Substitutions in a 64-residue minibinder against a Brachybacterium oxidoreductase

The target was an oxidoreductase from Brachybacterium.

Target sequence: MPSASAASRERTKQLFASFPTGVAVLAAQDAQGRWAMPMSTFTVGISLDPPLVSAAFTRSSRTWPHLRSAARIGVSLLGEDQHAVLRRLGGADRAARWEGLEPIVLEGSALVLPGAAAWMLTSLEAVHPAGDHELALLRVLDHGLHAAPRPMIYHRSGLYGRGADLEGPASGS

Starting binder sequence: MKTMEEELEEIIEELHEEEGISKEKLREILKENVDGVKEGKYDDDDRENMFMIAYVQVVEYKQQ

Modelled complex:
């Protein structure tokens, strides 16, 4: 019955939330406007050569078609102090979502966010069916790292900064 | 497929269980989201991110 199926979906969500991720913002602009997708379903290191990352989009996403058709997609790996980016990009007034964010426009109208722990300029390499999602492989064309990156961490349905190291200062790694 | 309203209600239920904040108070904290859903201002990519966006507002509330 629906209640058993709902319980199974709830347990699956809890399982997935037990795995910590960063938070990425994928963004580009086109003739119709600026498009951004914050997500935790983003993975680095799918390949080193070529350098590939992945992002998963629900098939019903209205932002994904705009990102999918963009010549380039910007990726910003959010820093621990960038909660306001998420709040703004999630605002009900879509025209106001970009106020105060001041994205940097890269080649091919890709958008990245200043202050992020890292940014990437990417192009779409491949798209694969993945159940109720599409899995996008993105080829990293250029990137930058913050000098002292401190990532935002998403875990157990919460947002965190980087905590203390597991061990104190290394005595001789 | 869930409507956006159904999705937001599930999010409120989950935050209630996890944070111990009443659903009535959560609807106040998340007023922009509640009103936006009623006014049809969100789409399916917002559905995917609604929990994370809502969570930020709960964190900000708890820090006041």
């Amino acid at each position: 019955m629906p209640s058993a199926s709902a319980a199974s979906r709830e347990r699956t969500k809890q399982l997935f939330a037990s795995f910590p991720t960063g938070v990425a913002v994928l963004a580009a602009q086109d003739a119709q406007g600026r498009w951004a997708m914050p997500m935790s379903t983003f993975t680095v290191g799918i390949s080193l050569d070529p350098p590939l990352v992945s992002a998963a989009f629900t098939r019903s996403s209205r932002t994904w078609p705009h990102l999918r058709s963009a010549a380039r997609i910007g990726v910003s790996l959010l820093g621990e102090d960038q909660h306001a980016v998420l709040r703004r990009l999630g605002g009900a007034d879509r025209a106001a979502r970009w106020e105060g964010l001041e994205p940097i426009v890269l080649e091919g109208s890709a958008l990245v966010l200043p202050g992020a722990a890292a940014w990437m300029l990417t192009s779409l390499e491949a798209v694969h069916p993945a159940g109720d999602h599409e899995l996008a492989l993105l080829r990293v064309l250029d990137h930058g790292l913050h000098a002292a990156p401190r990532p935002m961490i998403y875990h157990r349905s919460g947002l965190y900064g980087r905590g203390a190291d597991l061990e104190g200062p290394a005595s001789g790694s | 497929m869930k409507t956006m309203e159904e999705e937001l209600e599930e999010i409120i239920e989950e935050l209630h269980e996890e944070e111990g904040i009443s659903k009535e108070k959560l609807r106040e904290i998340l007023k922009e989201n509640v009103d936006g859903v009623k006014e049809g201002k969100y789409d399916d990519d917002d559905r995917e991110n609604m929990f994370m966006i809502a969570y930020v507002q709960v964190v900000e509330y708890k820090q006041q």

All structures were predicted, and each effect reflects a computed score for the interface rather than a measurement.

Design 1 introduced Y42L into the starting binder and ranked higher. In a binder loop, Y42 had rested against target A92 and hydrogen bonded to the backbone of G90 and A92, whereas the leucine only grazed target R94. Nearby, binder K41 exchanged its packing on target A92 for a backbone hydrogen bond to R94. Binder E32 also gained a salt bridge to target R87, and binder I53 met target L86. The benefit may therefore have come from letting other residues settle. Y42L was carried forward.

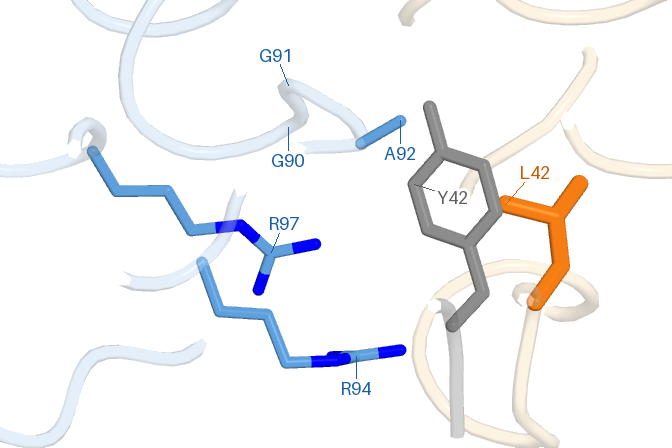
Y42L near target G90, A92 and R94, with the old side chain in gray, the new one in orange and target residues in blue. Here and below, any dashes link polar atoms that lie close in one sampled model; the discussion ignores those that don't recur across predictions.

Design 2 added E60R, which was predicted to be strongly deleterious. E60, in the binder's third helix, had lain against target R87 and formed a salt bridge with it. The substitution put a positive charge beside that same arginine. Replacing attraction with repulsion is the likely cause of the decline.

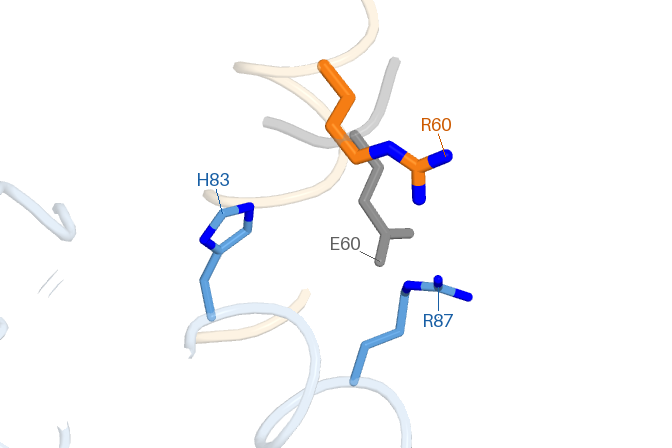
Binder E60R beside target H83 and R87.

With D43V/Q63V, design 3 ranked far below the best design so far. Binder loop residue D43 had packed on target R62 and paired with the charges of R62 and R94, while binder Q63 had only brushed target H83. The variant could not be placed reliably on the target, so its contacts are unknown. Removing an acid from beside these arginines is a plausible cause, but the two substitutions were not separated.

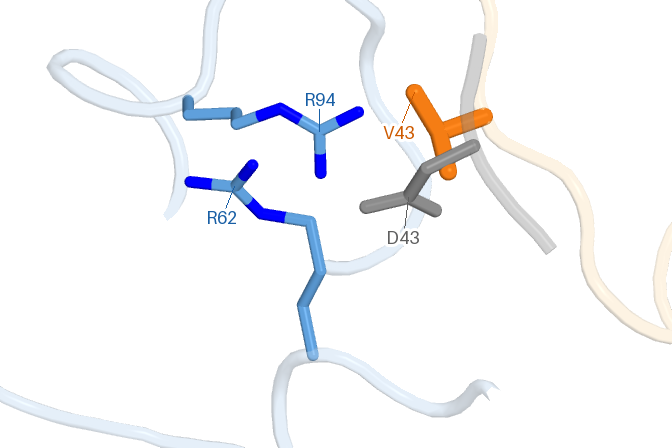
D43V near target R62 and R94, with the variant superimposed on the earlier design's pose.

Design 4, K41R, was inferior by the score. The backbone hydrogen bond between binder K41 and target R94 gave way to a hydrogen bond from the arginine to the backbone of target A92. Since the positive charge was conserved, the result suggests that the way this loop residue sat mattered beyond its charge.

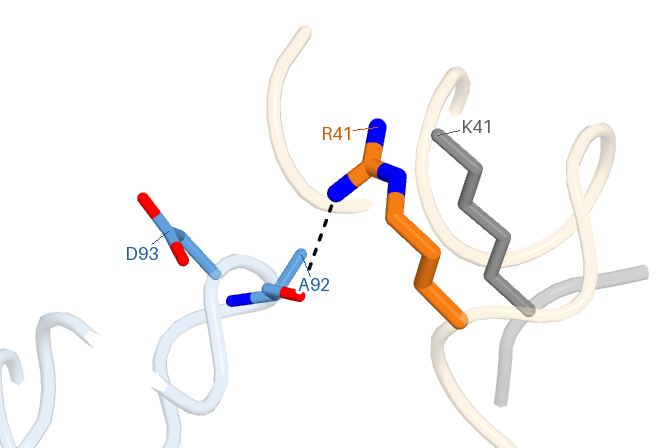
Binder K41R with target A92 and D93.

In design 5, K41Y, the modelled interface deteriorated sharply. Lysine had supported the backbone hydrogen bond to target R94, but tyrosine yielded no dependable binding arrangement. A bulky, uncharged ring may suit this loop position poorly, although there were no reliable new contacts from which to judge.

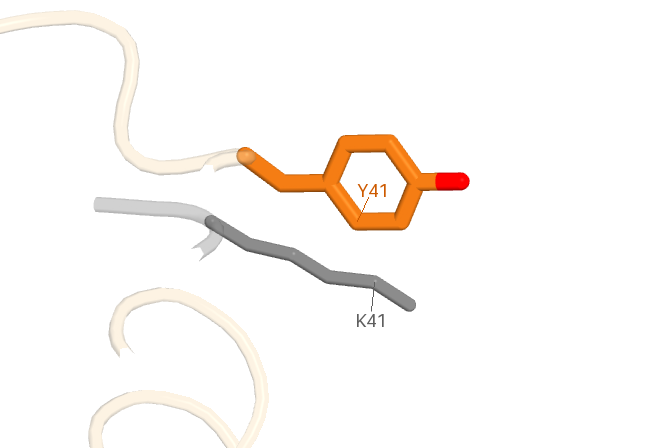
Binder K41Y, with no target residue near enough to be shown.

Design 6 carried D44Q and ranked lower. At the start of the binder's third helix, D44 had both packed against target S60 and hydrogen bonded to it. Glutamine kept only a faint contact. The short aspartate probably fitted the distance to the serine better than the longer, more flexible amide did.

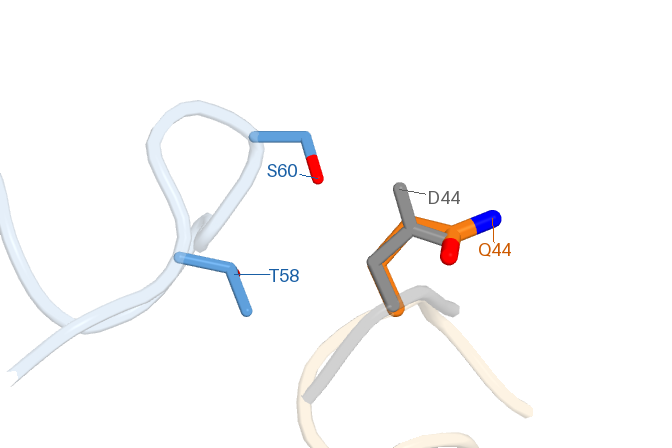
Binder D44Q next to target T58 and S60.

F51P/Q63N, in design 7, was predicted to be neutral. Binder F51 had leaned on target S157, while the proline only skimmed Y154 and S157. At binder position 63, asparagine lost the marginal contact with target H83. Neither original contact appeared essential, and even proline, which usually disturbs a helix, carried no evident cost in this pair. Neither substitution was retained.

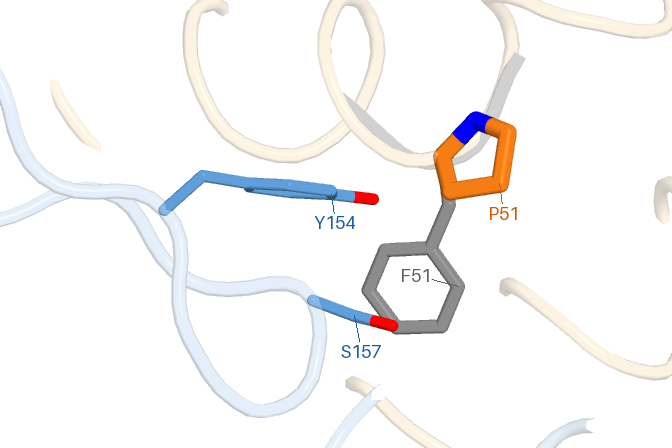
Binder F51P near target Y154 and S157.

Design 8 made the substitution D43E, which was predicted to be highly damaging. Glutamate still packed against target R62 but formed neither of the aspartate's salt bridges to R62 and R94. The binder shifted, pairing its E14 with target K13 but also bringing its R47 near that like charge, and the link from binder K41 to target R94 disappeared. An extra methylene apparently upset the loop's fit despite the unchanged charge.

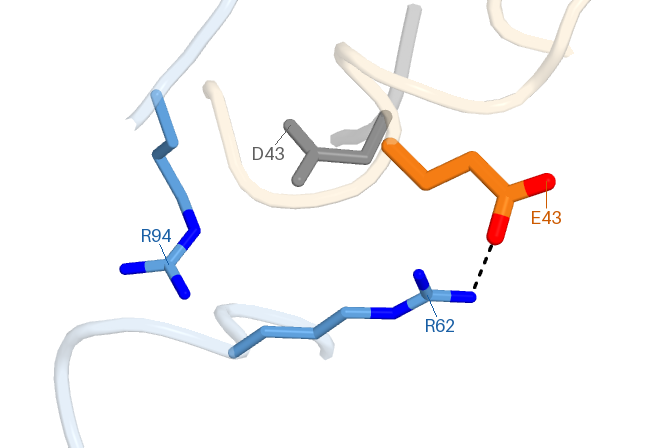
Binder D43E with target R62 and R94.

Design 9 combined K41S/Y55L and ranked below the best design so far. Serine lost the backbone hydrogen bond to target R94 and made only glancing contact with A92 and R94. In the third helix, leucine preserved the tyrosine's packing on target G158 and L159 and also reached Y154. The added hydrophobic contact may have failed to offset a looser loop, but the cost cannot be assigned to either substitution alone.

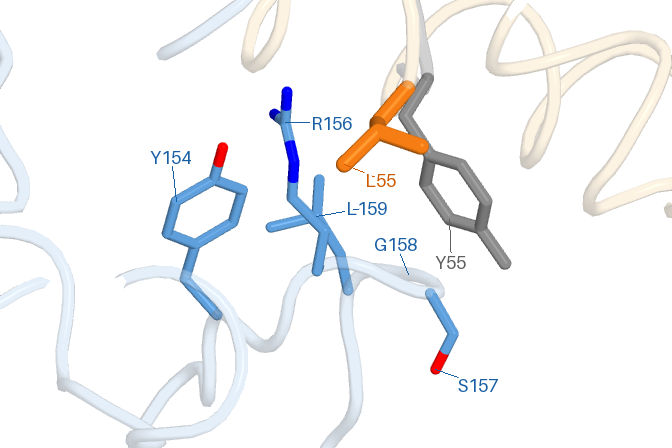
Binder Y55L near target Y154, G158 and L159.

D43T/V56T made design 10 inferior by the score. Binder T43 lay at the edge of contact with target R62 and R94, without the former salt bridges, although binder D45 acquired one to R94. Binder T56 kept the valine's packing on target H83 and L86 but not R87, and binder D44 lost its hold on target S60. Either the missing charge or a hydroxyl beside the hydrophobic L86 could have contributed.

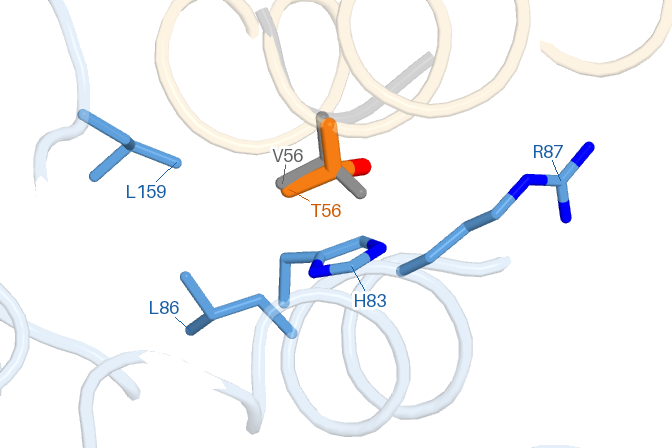
Binder V56T among target H83, L86, R87 and L159.

Design 11, L42A/E48F, ranked much lower. Binder L42 had made little direct contact, while E48 in the third helix had rested on target M37 and T58. No trustworthy placement emerged for the variant, so the contacts cannot show whether the smaller loop residue, the added aromatic ring or both were responsible.

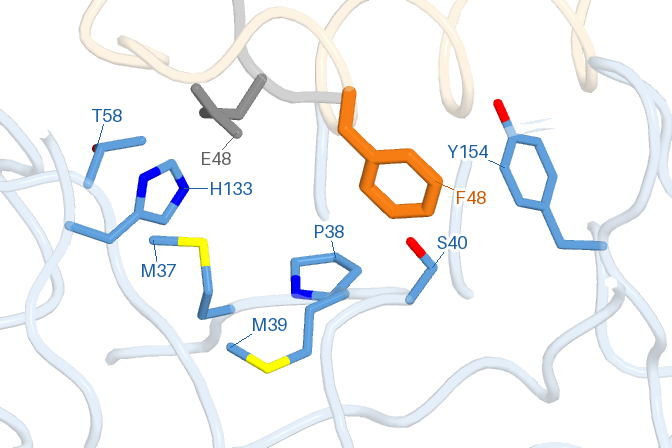
Binder E48F near target M37, M39, T58 and H133.

The modelled interface deteriorated greatly in design 12, which carried D43P. The binder moved, and in place of the aspartate's salt bridges to target R62 and R94, proline packed on G90 and R97 and made a backbone hydrogen bond to T63. The bonds from binder K41 to target R94 and from binder D44 to target S60 were lost. Proline removes the charge and restricts the backbone, which together may have forced a less favorable arrangement.

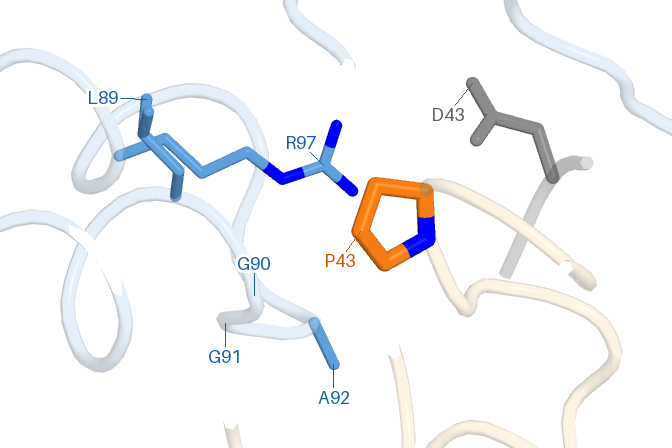
D43P near target G90, A92 and R97, with the earlier binder superimposed on the new pose.

V56Y, in design 13, was predicted to be deleterious. Valine had fitted against target H83, L86 and R87, whereas tyrosine engaged only H83, through packing and a hydrogen bond. Binder E32 also lost its bonds to target R87 and A92. The ring was probably too large to sit where the valine had, and its new hydrogen bond did not appear to compensate.

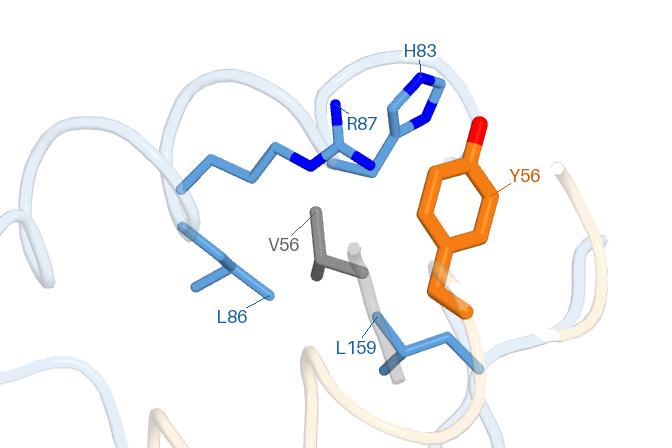
Binder V56Y with target H83, L86, R87 and L159.

Design 14 carried D43T alone and ranked lower. Threonine packed on target R62 but could not form salt bridges, and binder K41 lost its backbone hydrogen bond to target R94. This substitution could thus account for the decline in design 10, leaving the effect of V56T unresolved. Every reliably placed replacement of D43 had lost that position's salt bridge to R94, suggesting a need for both the charge and the length of aspartate.

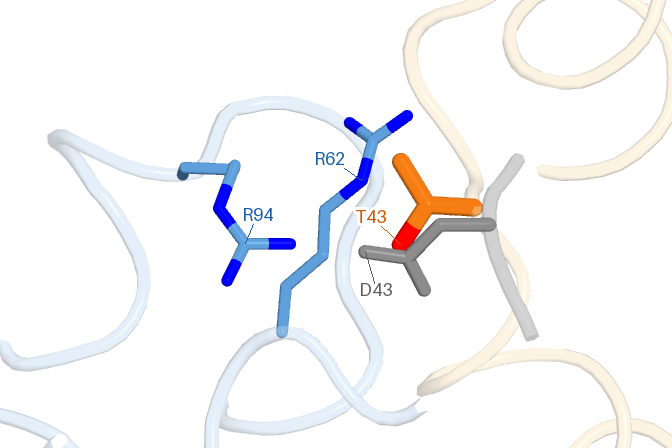
Binder D43T beside target R62 and R94.

Design 15, E48Y, was inferior by the score. Glutamate had packed on target M37 and T58. Tyrosine kept M37, left T58 and extended to M39 and T41, hydrogen bonding to both the side chain and the backbone of T41. These richer contacts do not explain the lower rank.

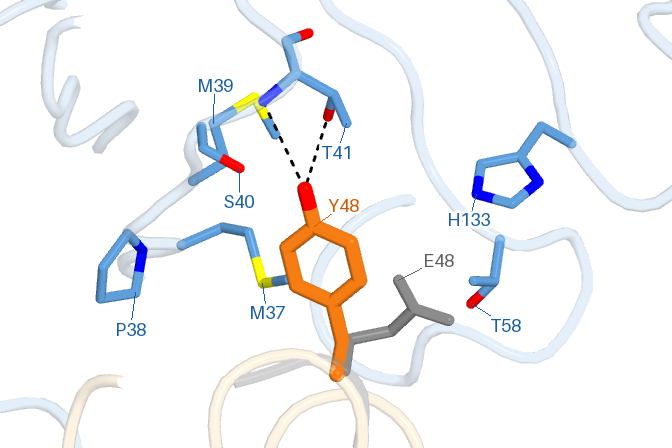
Binder E48Y near target M37, M39, T41 and T58.

With Y55Q, in design 16, the modelled interface improved. Glutamine maintained the tyrosine's packing on target G158 and L159 and added a hydrogen bond to the backbone of target R156. Binder V56 gained contact with target L159, while binder F51 parted from target S157. A flexible amide plausibly suited this accessible stretch of backbone better than an aromatic ring. Y55Q joined Y42L in the best design so far.

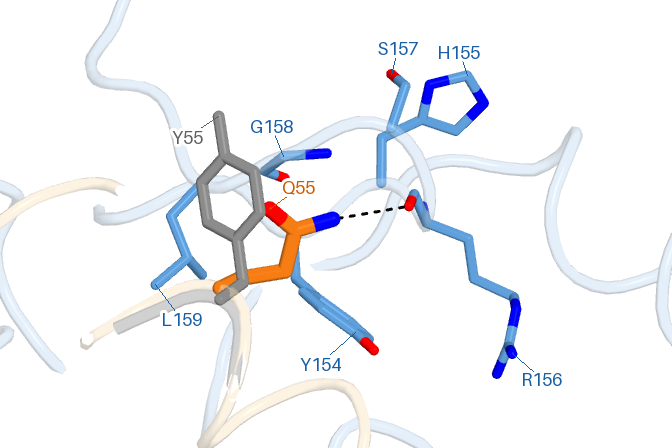
Binder Y55Q alongside the target segment from Y154 to L159.

Design 17 added E48L/E60D to that background and was predicted to be severely damaging. Binder E48 had by then been packing on target M37 and hydrogen bonding to H133, and leucine exchanged both for contact with T58. Binder D60 kept the salt bridge to target R87 but lacked the glutamate's packing. The links from binder E32 and K41 to target R87 and R94, respectively, also disappeared. Lost polarity at 48 or shorter reach at 60 may have mattered, but neither substitution was examined alone.

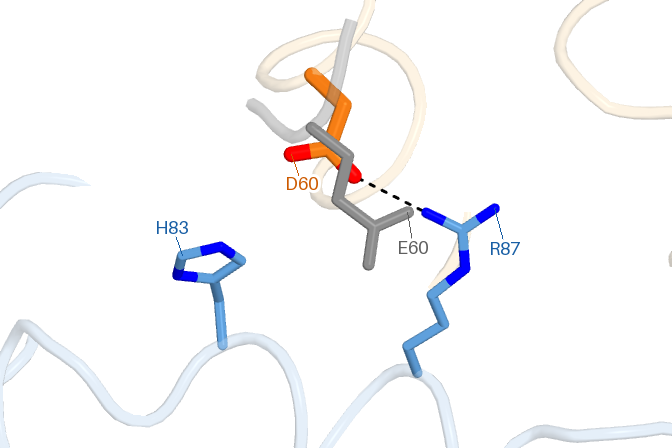
Binder E60D with target H83 and R87.

Design 18, D45L, ranked far lower. Near the start of the third helix, binder D45 had packed on target M37 and S61 and hydrogen bonded to the side chains of S61 and T63 and the backbone of R62 and T63. Leucine made none of these interactions and lay against target G90 in a displaced binder. This cluster of hydroxyl and backbone donors appears well matched to a small carboxylate, which a hydrocarbon side chain cannot imitate.

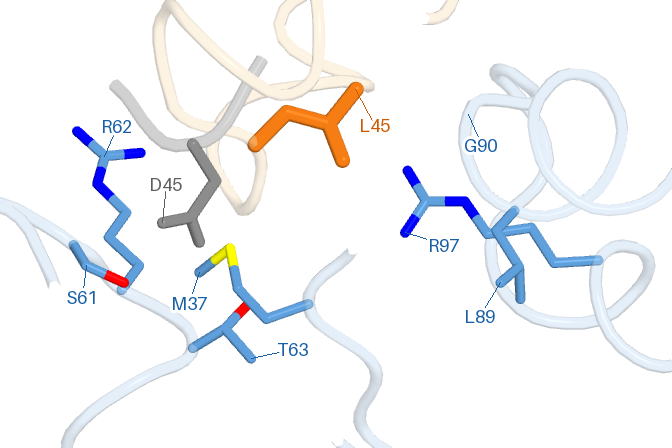
Binder D45L near target M37, S61, R62, T63 and G90.

E48K/V56A, in design 19, was predicted to be beneficial. Lysine kept a hydrogen bond to target H133 despite the charge reversal, but gave up the packing on M37. Alanine remained against target H83 and L86 without reaching R87 or L159. The hydrogen bond from binder Q55 moved along the target backbone from R156 to S157, and binder F51 and K41 regained their packing on target S157 and A92, respectively. Salt bridges from binder E32 to target R87 and from binder D43 to target R62 were lost. The helix may have seated more favorably, though the gain cannot be credited to either substitution. Both were kept.

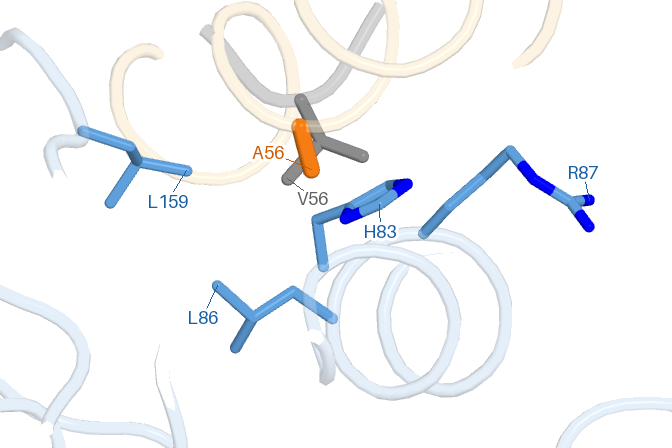
Binder V56A among target H83, L86, R87 and L159.

Design 19, carrying Y42L/E48K/Y55Q/V56A, was the best overall. It ranked far above the starting binder, and its interface was predicted with confidence.

Final binder sequence: MKTMEEELEEIIEELHEEEGISKEKLREILKENVDGVKEGKLDDDDRKNMFMIAQAQVVEYKQQ

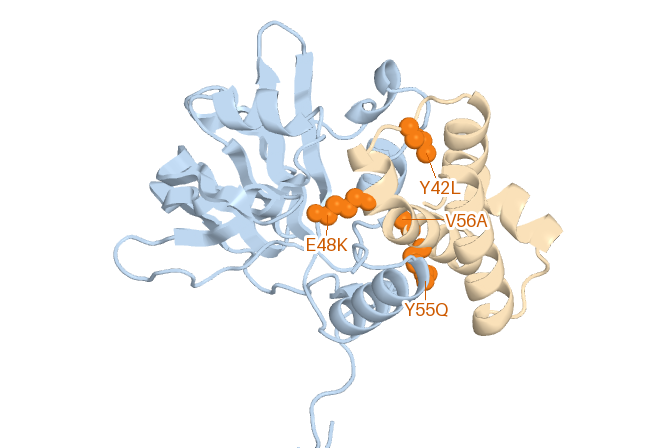
The final complex, with the target in pale blue, the binder in pale orange and side chains that differ from the start as orange spheres.

Taken together, the predictions favored a binder with short acidic side chains where its loop enters the third helix. Binder D43 paired with target R94, D44 bonded to target S60, and D45 engaged the target segment from S61 to T63. Further along, glutamate at binder position 60 offered both charge and packing to target R87. In the loop, lysine was preferred at 41, and leucine over tyrosine at 42. Binder D46 paired with target R94 and R97, N49 bonded to the backbone of target P38, and M52 and I53 supplied hydrophobic packing around target L86, although these binder positions were never varied.

The predictions also favored glutamine at binder position 55, where it could bond to the target backbone, and, as a pair, lysine at 48 facing target H133 and alanine at 56 facing target H83 and L86. They argued against replacing the aspartates at 43 to 45, even with glutamate at 43, against a positive charge at 60, and against aromatic rings at 41, 48 or 56.